# Substitutions in a Minibinder Against a PemK-like Protein

The target was a bacterial PemK-like protein.

Target sequence: MVGEIYLAQIYFTDLSEYKIRPVLIVKELGDDCMCLQLTSQLNYDGILITNNDLFDGYLKKDSMILMPKNFTLHKSILKKYLARIKLDLIERIMNQLCKALGCV

Starting binder, 81 residues: MSEEVEEVIRDGSLSDEEEAEALSDFLREGIITEREYRYEIAMELTFVPDDKEAAKKAKAFGFKSTEDEQRFLLEVIEEEQ

This is the structural model for those sequences.
Amino acid sequence: MVGEIYLAQIYFTDLSEYKIRPVLIVKELGDDCMCLQLTSQLNYDGILITNNDLFDGYLKKDSMILMPKNFTLHKSILKKYLARIKLDLIERIMNQLCKALGCV
Amino acid sequence: MSEEVEEVIRDGSLSDEEEAEALSDFLREGIITEREYRYEIAMELTFVPDDKEAAKKAKAFGFKSTEDEQRFLLEVIEEEQ
């Protein structure tokens, strides 16, 4: 679901190994979803998320939503729900992503 | 898990190293289990974006390797199902 944050089992491009990473779902694509990665390193370009921005759930540390790097992932790799952001933040995230991609 | 441990886990002002040291003290005192220690460290490391930095921290914080840490975390997550 859009606006939810998960730990996802993300495989390397050669499929030999994986890393479990926190991701935000920004669009559903049938059995797949488009995601953005989170980091606790706040020196990256992106949008800052604090627990005040959450509708549900909890993040230990303030996090950055990284842009424009994104992933299209099968929904089965979403392993653990962490949180859901407030609806008003979703629009800001999508607008910022469009700017970072050069669409507007 | 005790309130004291929860306060450390939820303290966003602690560096990864400061949190690991505090949790290690709780482990040594018998306040948390080794499994609980490893879970909290593994959860913290998912938010470290640079894979080499995460791997270095995993070894520094008591895992044999990144593969060991990742397998452990996935196992715990799936057990919660």

A structure prediction model generated every structure and binding outcome reported here; none was measured.

## Phe47, Gln70 and the central strands

Variant 1 carried S15W, F47M and I77D. Introduced into the reference, here the starting design, the trio was predicted to produce a large loss in binding to the target. In the reference, Phe47 on helix 3 lay against target Pro22, Leu38 and Leu59, and its backbone hydrogen-bonded to Thr39 and Ser40. Ile77 on helix 5 covered Lys79 and Lys80, while Ser15 only grazed Lys61. The model could not place the variant with confidence, so the new contacts cannot be read. Losing the aromatic ring at 47 may have contributed, but the three effects cannot be separated. The reference stood.

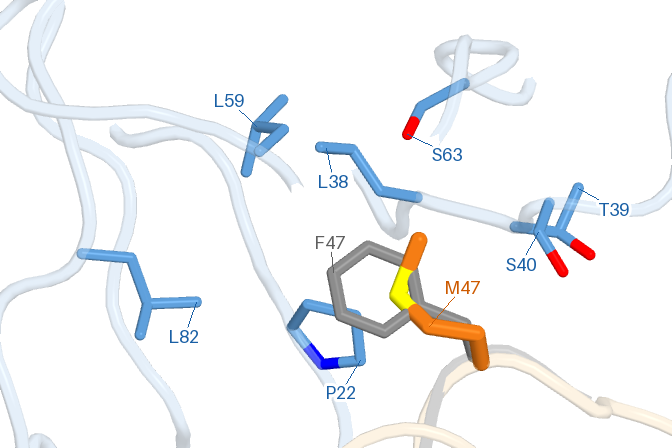
Close-up of F47M, with the old side chain in gray, the new one in orange and target residues, including Pro22, Leu38 and Leu59, in blue. The close-ups each come from a single predicted structure, whose polar contacts are dashed; some don't hold up in repeat predictions, and the text doesn't count them.

Variant 2 carried L14K, D51N and Q70S. Introduce these together and what you get, by prediction, is no real shift in binding. Position 14, in the loop before helix 2, kept its backbone hydrogen bond to target Lys61. On helix 4, Asp51 had formed a salt bridge with Arg21; Asn51 hydrogen-bonded to Arg21 instead and also touched Phe12. On helix 5, Ser70 kept Gln70's contacts with Lys19 and Ile20, including the side-chain hydrogen bond to the backbone of Ile20, and added Tyr18. The small polar replacements probably preserved enough of the original bonding. With no gain, the reference was retained.

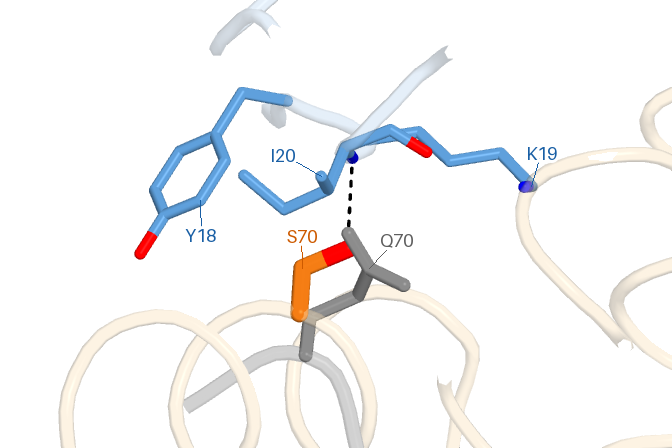
Close-up of Q70S beside target Tyr18, Lys19 and Ile20.

## Charges facing the target's lysines

Variant 3 carried D16V, E40K and E78G. Predicted affinity for this variant went down. Asp16 on helix 2 had made a salt bridge with target Lys61, whereas Val16 made no steady contact. On helix 3, Glu40 and its replacement Lys40 both met Lys60 only lightly. Gly78 on helix 5 lost a faint contact with Lys79. Removing negative charge opposite a lysine-rich surface plausibly weakened the interface, although the variant does not show which substitution mattered most. The starting design remained the reference.

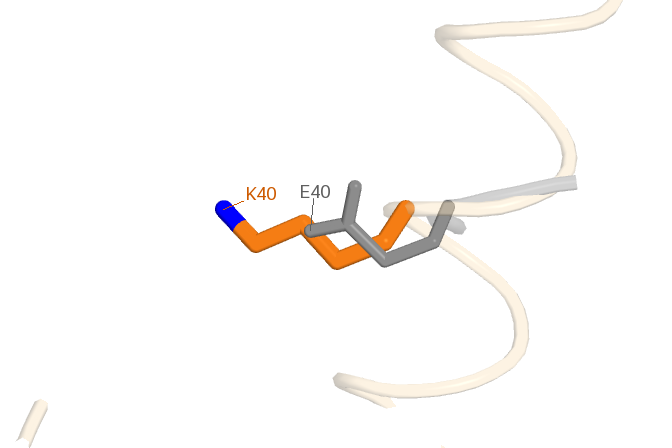
Close-up of E40K, with no target residue close enough to be drawn.

Variant 4 carried F47Y, L73Q and Q81L. In silico, its affinity declined sharply relative to the reference. Before the change, Phe47 covered target Pro22, Leu38 and Leu59, Leu73 on helix 5 rested on Ile20, and Gln81 near the chain's end brushed Lys79. No reliable placement emerged afterwards. Putting a polar glutamine where leucine met Ile20 is one likely problem, but F47Y arrived alongside it and the blame cannot be divided. The variant was not carried forward.

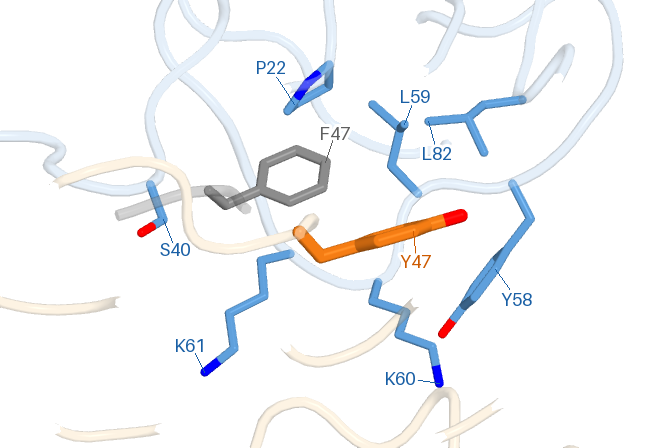
Close-up of F47Y, with target Pro22, Ser40, Leu59 and Lys60 among the residues drawn.

Variant 5 carried R10K, Y39R and E78Q. It was these three that were being evaluated, and the resulting binder was predicted to be a much looser binder of the target than the reference. Arg10 on helix 1 had rested on target Tyr58; Lys10 did not. Tyr39 and Glu78 had made only light contacts, with Lys80 and Lys79, and their replacements made none that lasted. Unedited positions suffered too: Asp16 lost its salt bridge with Lys61, Leu14 its backbone hydrogen bond to the same residue, and Met43 its contact with Leu7. Such scattered losses suggest that the binder as a whole sat differently. The reference was unchanged.

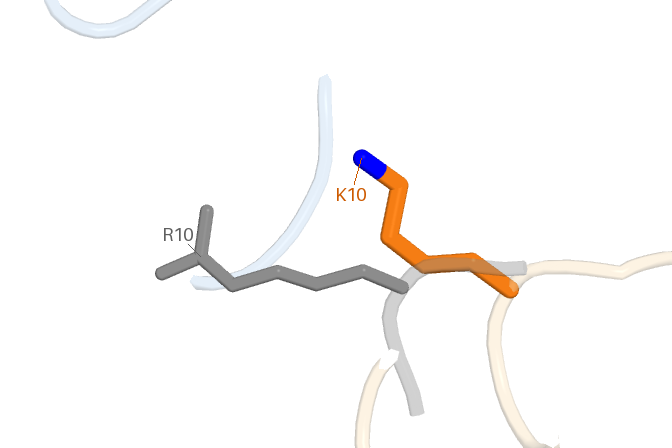
Close-up of R10K, the old binder laid onto the new pose, with no target residue close enough to be drawn.

Variant 6 carried E19R, V48E and D68E. Bottom line on the trio: improved binding, according to the model. Glu19 on helix 2 gave up a salt bridge with target Lys60. Arg19 instead hydrogen-bonded through its side chain to the backbone of Lys60, despite like charge near Lys60 and Lys61. Glu48, in the loop after helix 3, lightly met Arg21, Ser40 and Gln41, where Val48 had met nothing; position 68 stayed clear of the target. Backbone hydrogen bonds appeared from Ile9 to Lys60, Arg10 to Asn51 and Gly12 to Asp62, while Phe47 lost Leu38 and Thr39. The added backbone bonds may have outweighed the charge repulsion. All three substitutions were carried into the new reference.

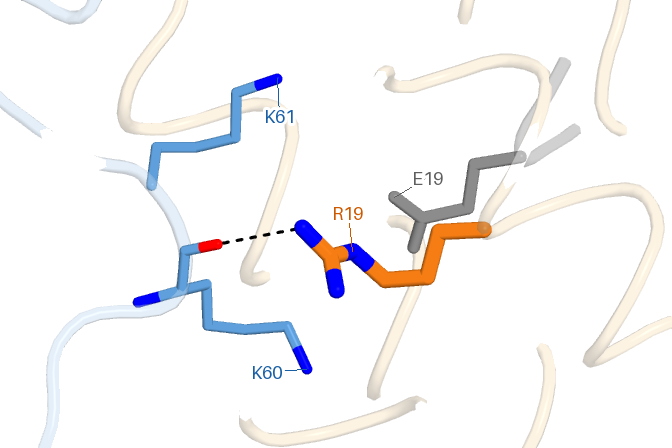
Close-up of E19R beside target Lys60 and Lys61.

Variant 7 carried R19Q and E40K. Introduced into the new reference, the pair was predicted to produce a loss in binding to the target. Gln19 still hydrogen-bonded to target Lys60 and lay against it. Glu40, however, formed a salt bridge with Lys60 in this reference, and Lys40 made no steady contact. The backbone bonds from Ile9, Arg10 and Gly12 vanished, though Phe47 regained Leu38 and Thr39 and reached Leu82. Swapping an attractive charge for a repulsive one at position 40 is a reasonable explanation, but R19Q may have contributed. The reference kept Arg19 and Glu40.

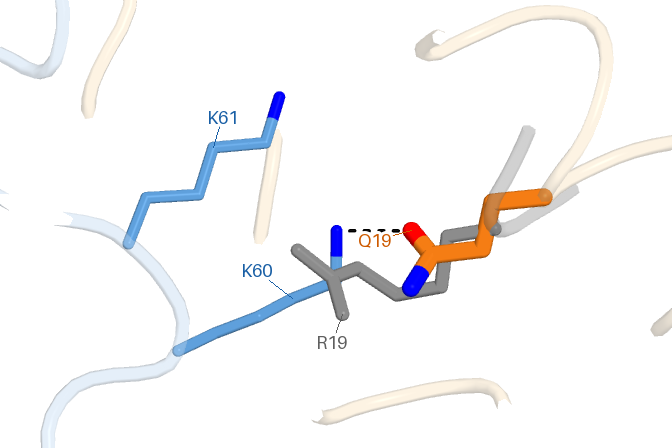
Close-up of R19Q beside target Lys60 and Lys61.

Variant 8 carried E48W and E78K. Introduce them and what you get is a predicted decline in binding. Trp48 touched target Arg21 and Ser40 as lightly as Glu48 had, and lost Gln41. Lys78 lost the faint contact that Glu78 had made with Lys79. Nearby, Gln70 exchanged its contact with Lys19 for contact with Ile20 and a side-chain hydrogen bond to the backbone of Tyr18. Loss of the negative charge near Arg21 may have hurt, since the large tryptophan ring gained no firm contact in return. Neither substitution was kept.

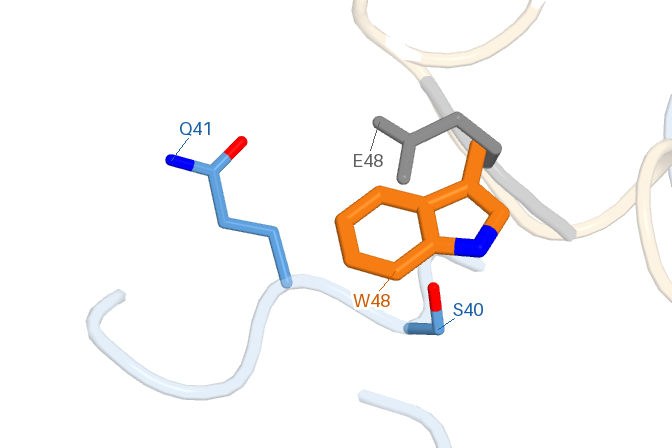
Close-up of E48W beside target Ser40 and Gln41.

Variant 9 carried E44L and E78R. Predicted affinity for this variant went up. On helix 3, Glu44 had lain along target Lys60 and Lys61; Leu44 kept only Lys61. Arg78 made no steady contact. Gln70 gained contact with Tyr18 and Ile20, and Arg19 no longer sat close to the like charge of Lys60, although Ile9 lost its backbone hydrogen bond there. Leucine can rest on the greasy part of a lysine side chain, but the contacts only partly account for the gain, and it cannot be assigned to either substitution. Leu44 and Arg78 joined the reference.

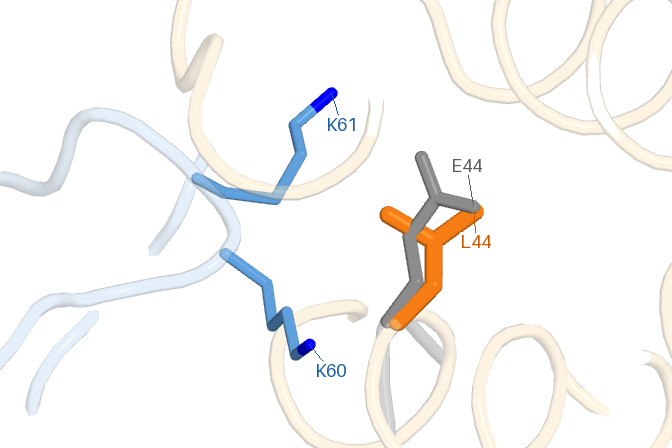
Close-up of E44L beside target Lys60 and Lys61.

## Helix 1 and helix 5

Variant 10 carried I9W and D11E. In silico, its affinity fell far below that of the reference. Ile9 on helix 1 had lightly touched target Tyr58 and Lys60; Trp9 settled more firmly on Lys60 but left Tyr58. Glu11, in the following loop, lost Asp11's slight contact with Lys60. More strikingly, the backbone hydrogen bonds from Arg10 to Asn51, Gly12 to Asp62 and Leu14 to Lys61 all disappeared. The bulk of tryptophan may have pushed this segment away, though D11E could also have played a part. The reference held.

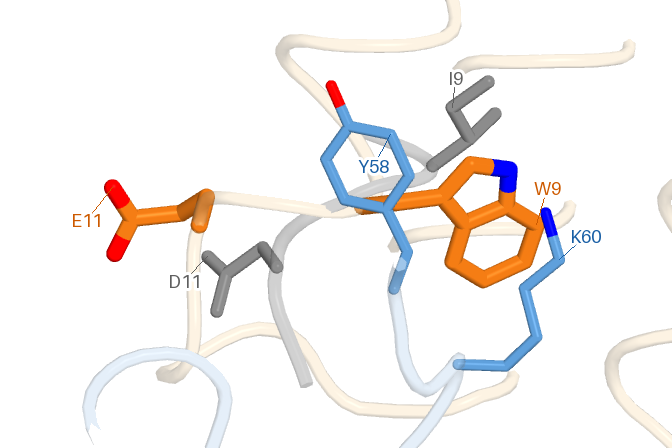
Close-up of I9W and D11E beside target Tyr58 and Lys60.

Variant 11 carried L73F and L74I. It was this pair that was being evaluated, and the resulting binder was predicted to be a far looser binder of the target than the reference. Phe73 kept target Ile20 and added Leu7. Ile74 touched the same Gln9, Tyr18 and Ile20 as Leu74 had. Yet Gln70 lost Lys19 and its side-chain hydrogen bond to the backbone of Ile20, and Pro49 lost Thr39. The larger aromatic ring may have disturbed its neighbors, but the contacts do not fully explain so large a drop. Both leucines stayed in the reference.

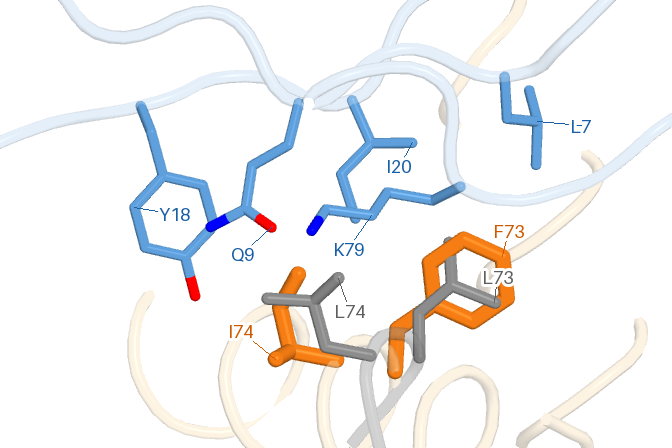
Close-up of L74I and L73F, with target Leu7, Gln9, Tyr18, Ile20 and Lys79.

Variant 12 carried R19S, L44I and Q70E. Bottom line on the three: poorer binding, as modelled. Ser19 hydrogen-bonded to target Lys60, while Ile44 only skimmed Lys60 and lost Leu44's contact with Lys61. Glu70 retained every contact of Gln70. Elsewhere, Glu40 lost its salt bridge with Lys60, and the backbone bonds from Arg10 and Gly12 broke, while Val8 and Ile9 formed new ones to Lys60. The broken salt bridge offers a plausible reason, though not one traceable to a single substitution. The reference was left as it was.

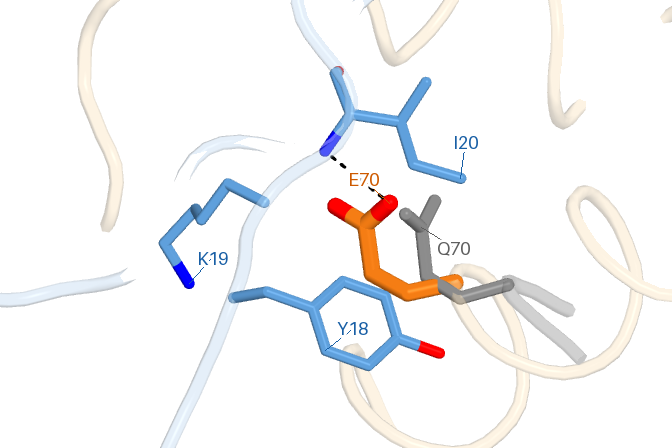
Close-up of Q70E beside target Tyr18, Lys19 and Ile20.

Variant 13 carried I77M and E80D. Introduced into the reference, the pair was predicted to produce a loss in binding to the target. Met77 reached further than Ile77, adding target Leu7 and Ile20 to Lys79 and Lys80. Asp80 preserved Glu80's salt bridge with Lys80. Gln70, however, lost its contacts with Tyr18 and Ile20 along with its hydrogen bond to the backbone of Ile20. The longer methionine may have crowded Gln70 out, so broader contact at one position did not guarantee a better interface. The variant was set aside.

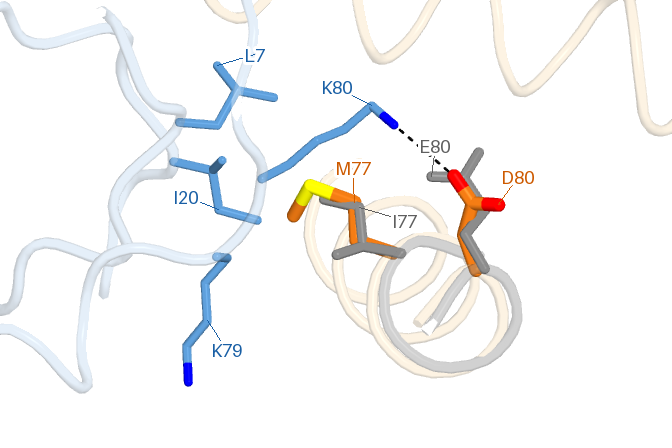
Close-up of I77M and E80D, with target Leu7, Ile20, Lys79 and Lys80.

## Helix 3 and the neighboring loops

Variant 14 carried Y39W, E40P and I77Y. Introduce them together and what you get is a large predicted decline in binding. Previously, Tyr39 grazed target Lys80, Glu40 held its salt bridge with Lys60, and Ile77 covered Lys79 and Lys80. The model found no trustworthy placement for the variant. Proline is poorly tolerated within a helix and also removes the negative charge at 40, so E40P is a likely contributor, but the other two cannot be excluded. The reference did not change.

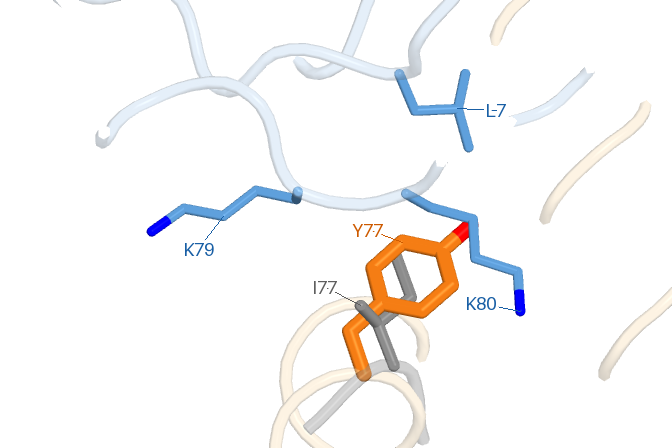
Close-up of I77Y beside target Leu7, Lys79 and Lys80.

Variant 15 carried I9R, M43Y and D51E. Predicted affinity for this variant went down steeply. In the reference, Ile9 lightly met target Tyr58 and Lys60, Met43 on helix 3 lay against Leu7, Lys60 and Lys80, and Asp51 formed a salt bridge with Arg21. Again no dependable pose was produced, so the fate of these contacts is unknown. Arginine at position 9 would bring positive charge towards Lys60, one possible source of trouble among three. None of the substitutions was retained.

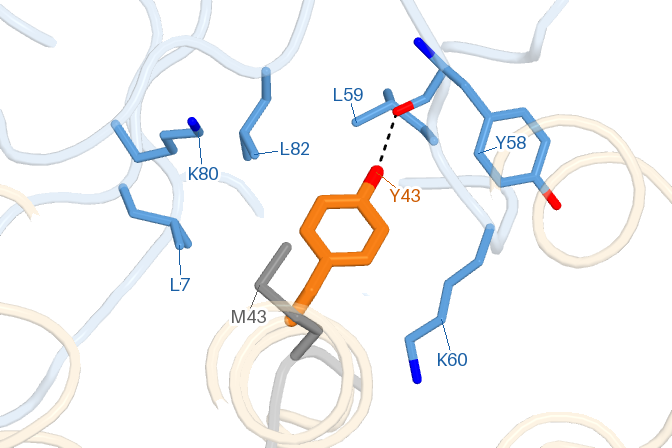
Close-up of M43Y, with target Leu7, Tyr58, Lys60 and Lys80 among the residues drawn.

Variant 16 carried I9Y, F47Q and R71I. In silico, its affinity declined greatly relative to the reference. Tyr9 matched Ile9's light contacts, and Ile71 lost a marginal one with target Tyr18. Gln47 kept Pro22, Lys61 and the backbone hydrogen bond to Ser40, and its side chain bonded to Ser63 and to the backbone of Lys60 and Lys61. It no longer covered Leu59, however, and Leu14 lost its backbone bond to Lys61. Polar bonding apparently did not make up for the missing aromatic surface, although I9Y and R71I may have added to the loss. Phe47 remained in the reference.

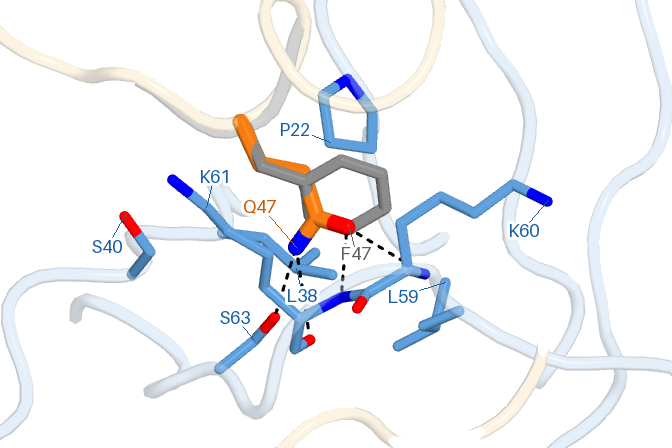
Close-up of F47Q, with target Pro22, Leu59, Lys60, Lys61 and Ser63 among the residues drawn.

Variant 17 carried L44M and E48K. It was these two that were being evaluated, and the resulting binder was predicted to be a much looser binder of the target than the reference. Met44 touched target Lys60 and Lys61 only weakly, where Leu44 had rested firmly on Lys61. Lys48 lightly met Arg21 and Ser40 but lost Gln41. Arg19 moved close to the like charge of Lys61, and Gln70 lost Tyr18. Placing a positive side chain near Arg21 probably worked against binding, though L44M may share the responsibility. The reference kept Leu44 and Glu48.

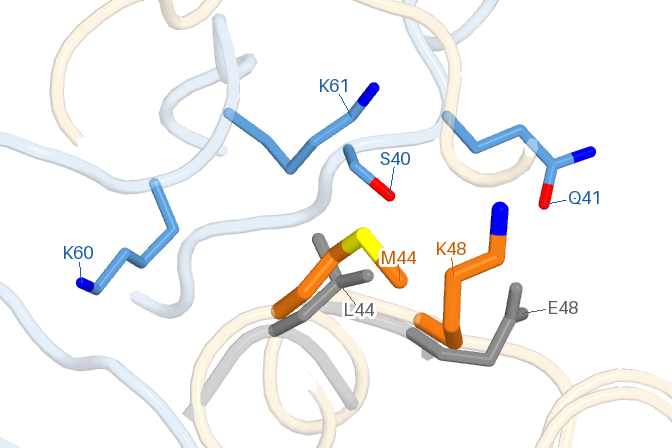
Close-up of E48K and L44M, with target Ser40, Gln41, Lys60 and Lys61.

Variant 18 carried T46F and F47Y. Bottom line on the pair: much poorer binding, by prediction. Phe46 extended Thr46's contacts with target Leu7 and Ile20 to Arg21, Pro22 and Leu82. Tyr47 kept all of Phe47's contacts and added a side-chain hydrogen bond to the backbone of Lys60. Losses lay elsewhere: Leu14's backbone bond to Lys61, Met43's contact with Leu7 and Pro49's with Thr39. The bulkier residue at 46 may have forced these shifts, but the contacts alone do not explain the size of the drop. The reference stood.

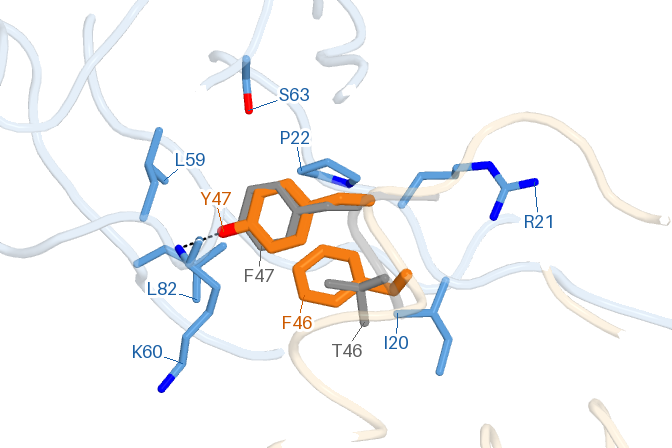
Close-up of F47Y and T46F, with target Ile20, Arg21, Pro22, Leu59 and Lys60 among the residues drawn.

Variant 19 carried D16E, P49Q and I77E. Introduced into the reference, the trio was predicted to produce a large loss in binding to the target. Glu16 lost Asp16's salt bridge with target Lys61 despite carrying the same charge. Gln49, in the loop after helix 3, kept Thr39 but lost Gln41. Glu77 still covered Lys79 and Lys80, and Glu48 gained a hydrogen bond to Gln41. The extra length of glutamate at 16 may have suited Lys61 poorly, but three substitutions changed at once. The reference was not replaced.

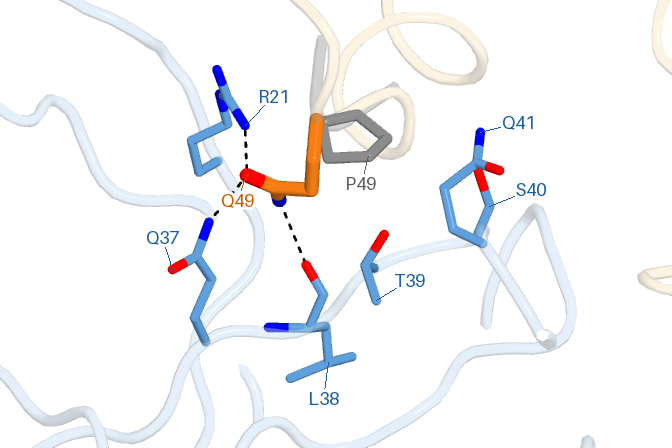
Close-up of P49Q, with target Arg21, Thr39, Ser40 and Gln41 among the residues drawn.

## The final design

The best design overall was the reference set by variant 9. It combined E19R, V48E, D68E, E44L and E78R, and its predicted binding was far better than that of the starting design.

Final binder: MSEEVEEVIRDGSLSDEERAEALSDFLREGIITEREYRYEIAMLLTFEPDDKEAAKKAKAFGFKSTEEEQRFLLEVIREEQ

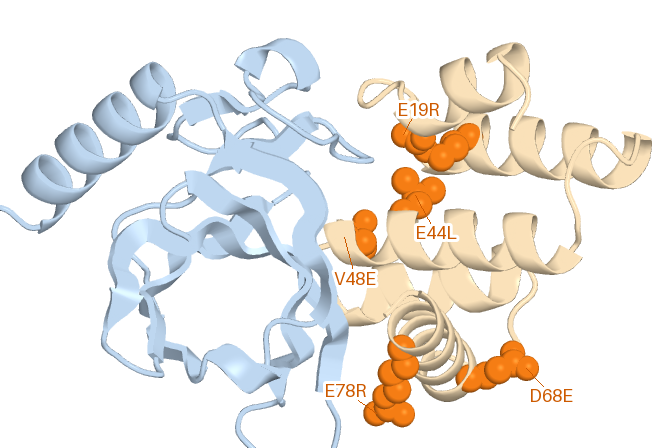
The whole final complex, with the target in pale blue, the binder in pale orange and the side chains that differ from the start as orange spheres.

## What this target wants from a binder

The predictions favor a greasy center framed by well-placed charge. Phe47 is the clearest position to keep: methionine, tyrosine and glutamine all accompanied large losses, although always with other substitutions. Leu73 and Leu74, facing target Ile20 and its neighbors, are also best left as leucines. Ile77 suits the surface over Lys79 and Lys80; aspartate, glutamate, methionine and tyrosine all came with poorer predictions.

Around the lysines, the predictions favor Asp16 opposite Lys61 and Glu40 opposite Lys60. Lysine at 40 appeared in two weaker variants, and even glutamate at 16 lost the salt bridge. Negative charge is not needed everywhere, however: Arg19 and Leu44 both belong to the best design, while the alternatives tried there fared worse in company. Near Arg21, Glu48 looks preferable to tryptophan or lysine. Asp51 is a sound choice, with asparagine apparently tolerated.

Ile9 is best kept modest in size and uncharged, since tryptophan, tyrosine and arginine all coincided with large losses. The things to avoid are added positive charge beside Lys60 or Arg21 without a compensating bond, proline within helix 3, and bulk that costs neighboring contacts. More contacts at one position did not reliably mean stronger predicted binding. Because every variant combined substitutions, these preferences remain provisional.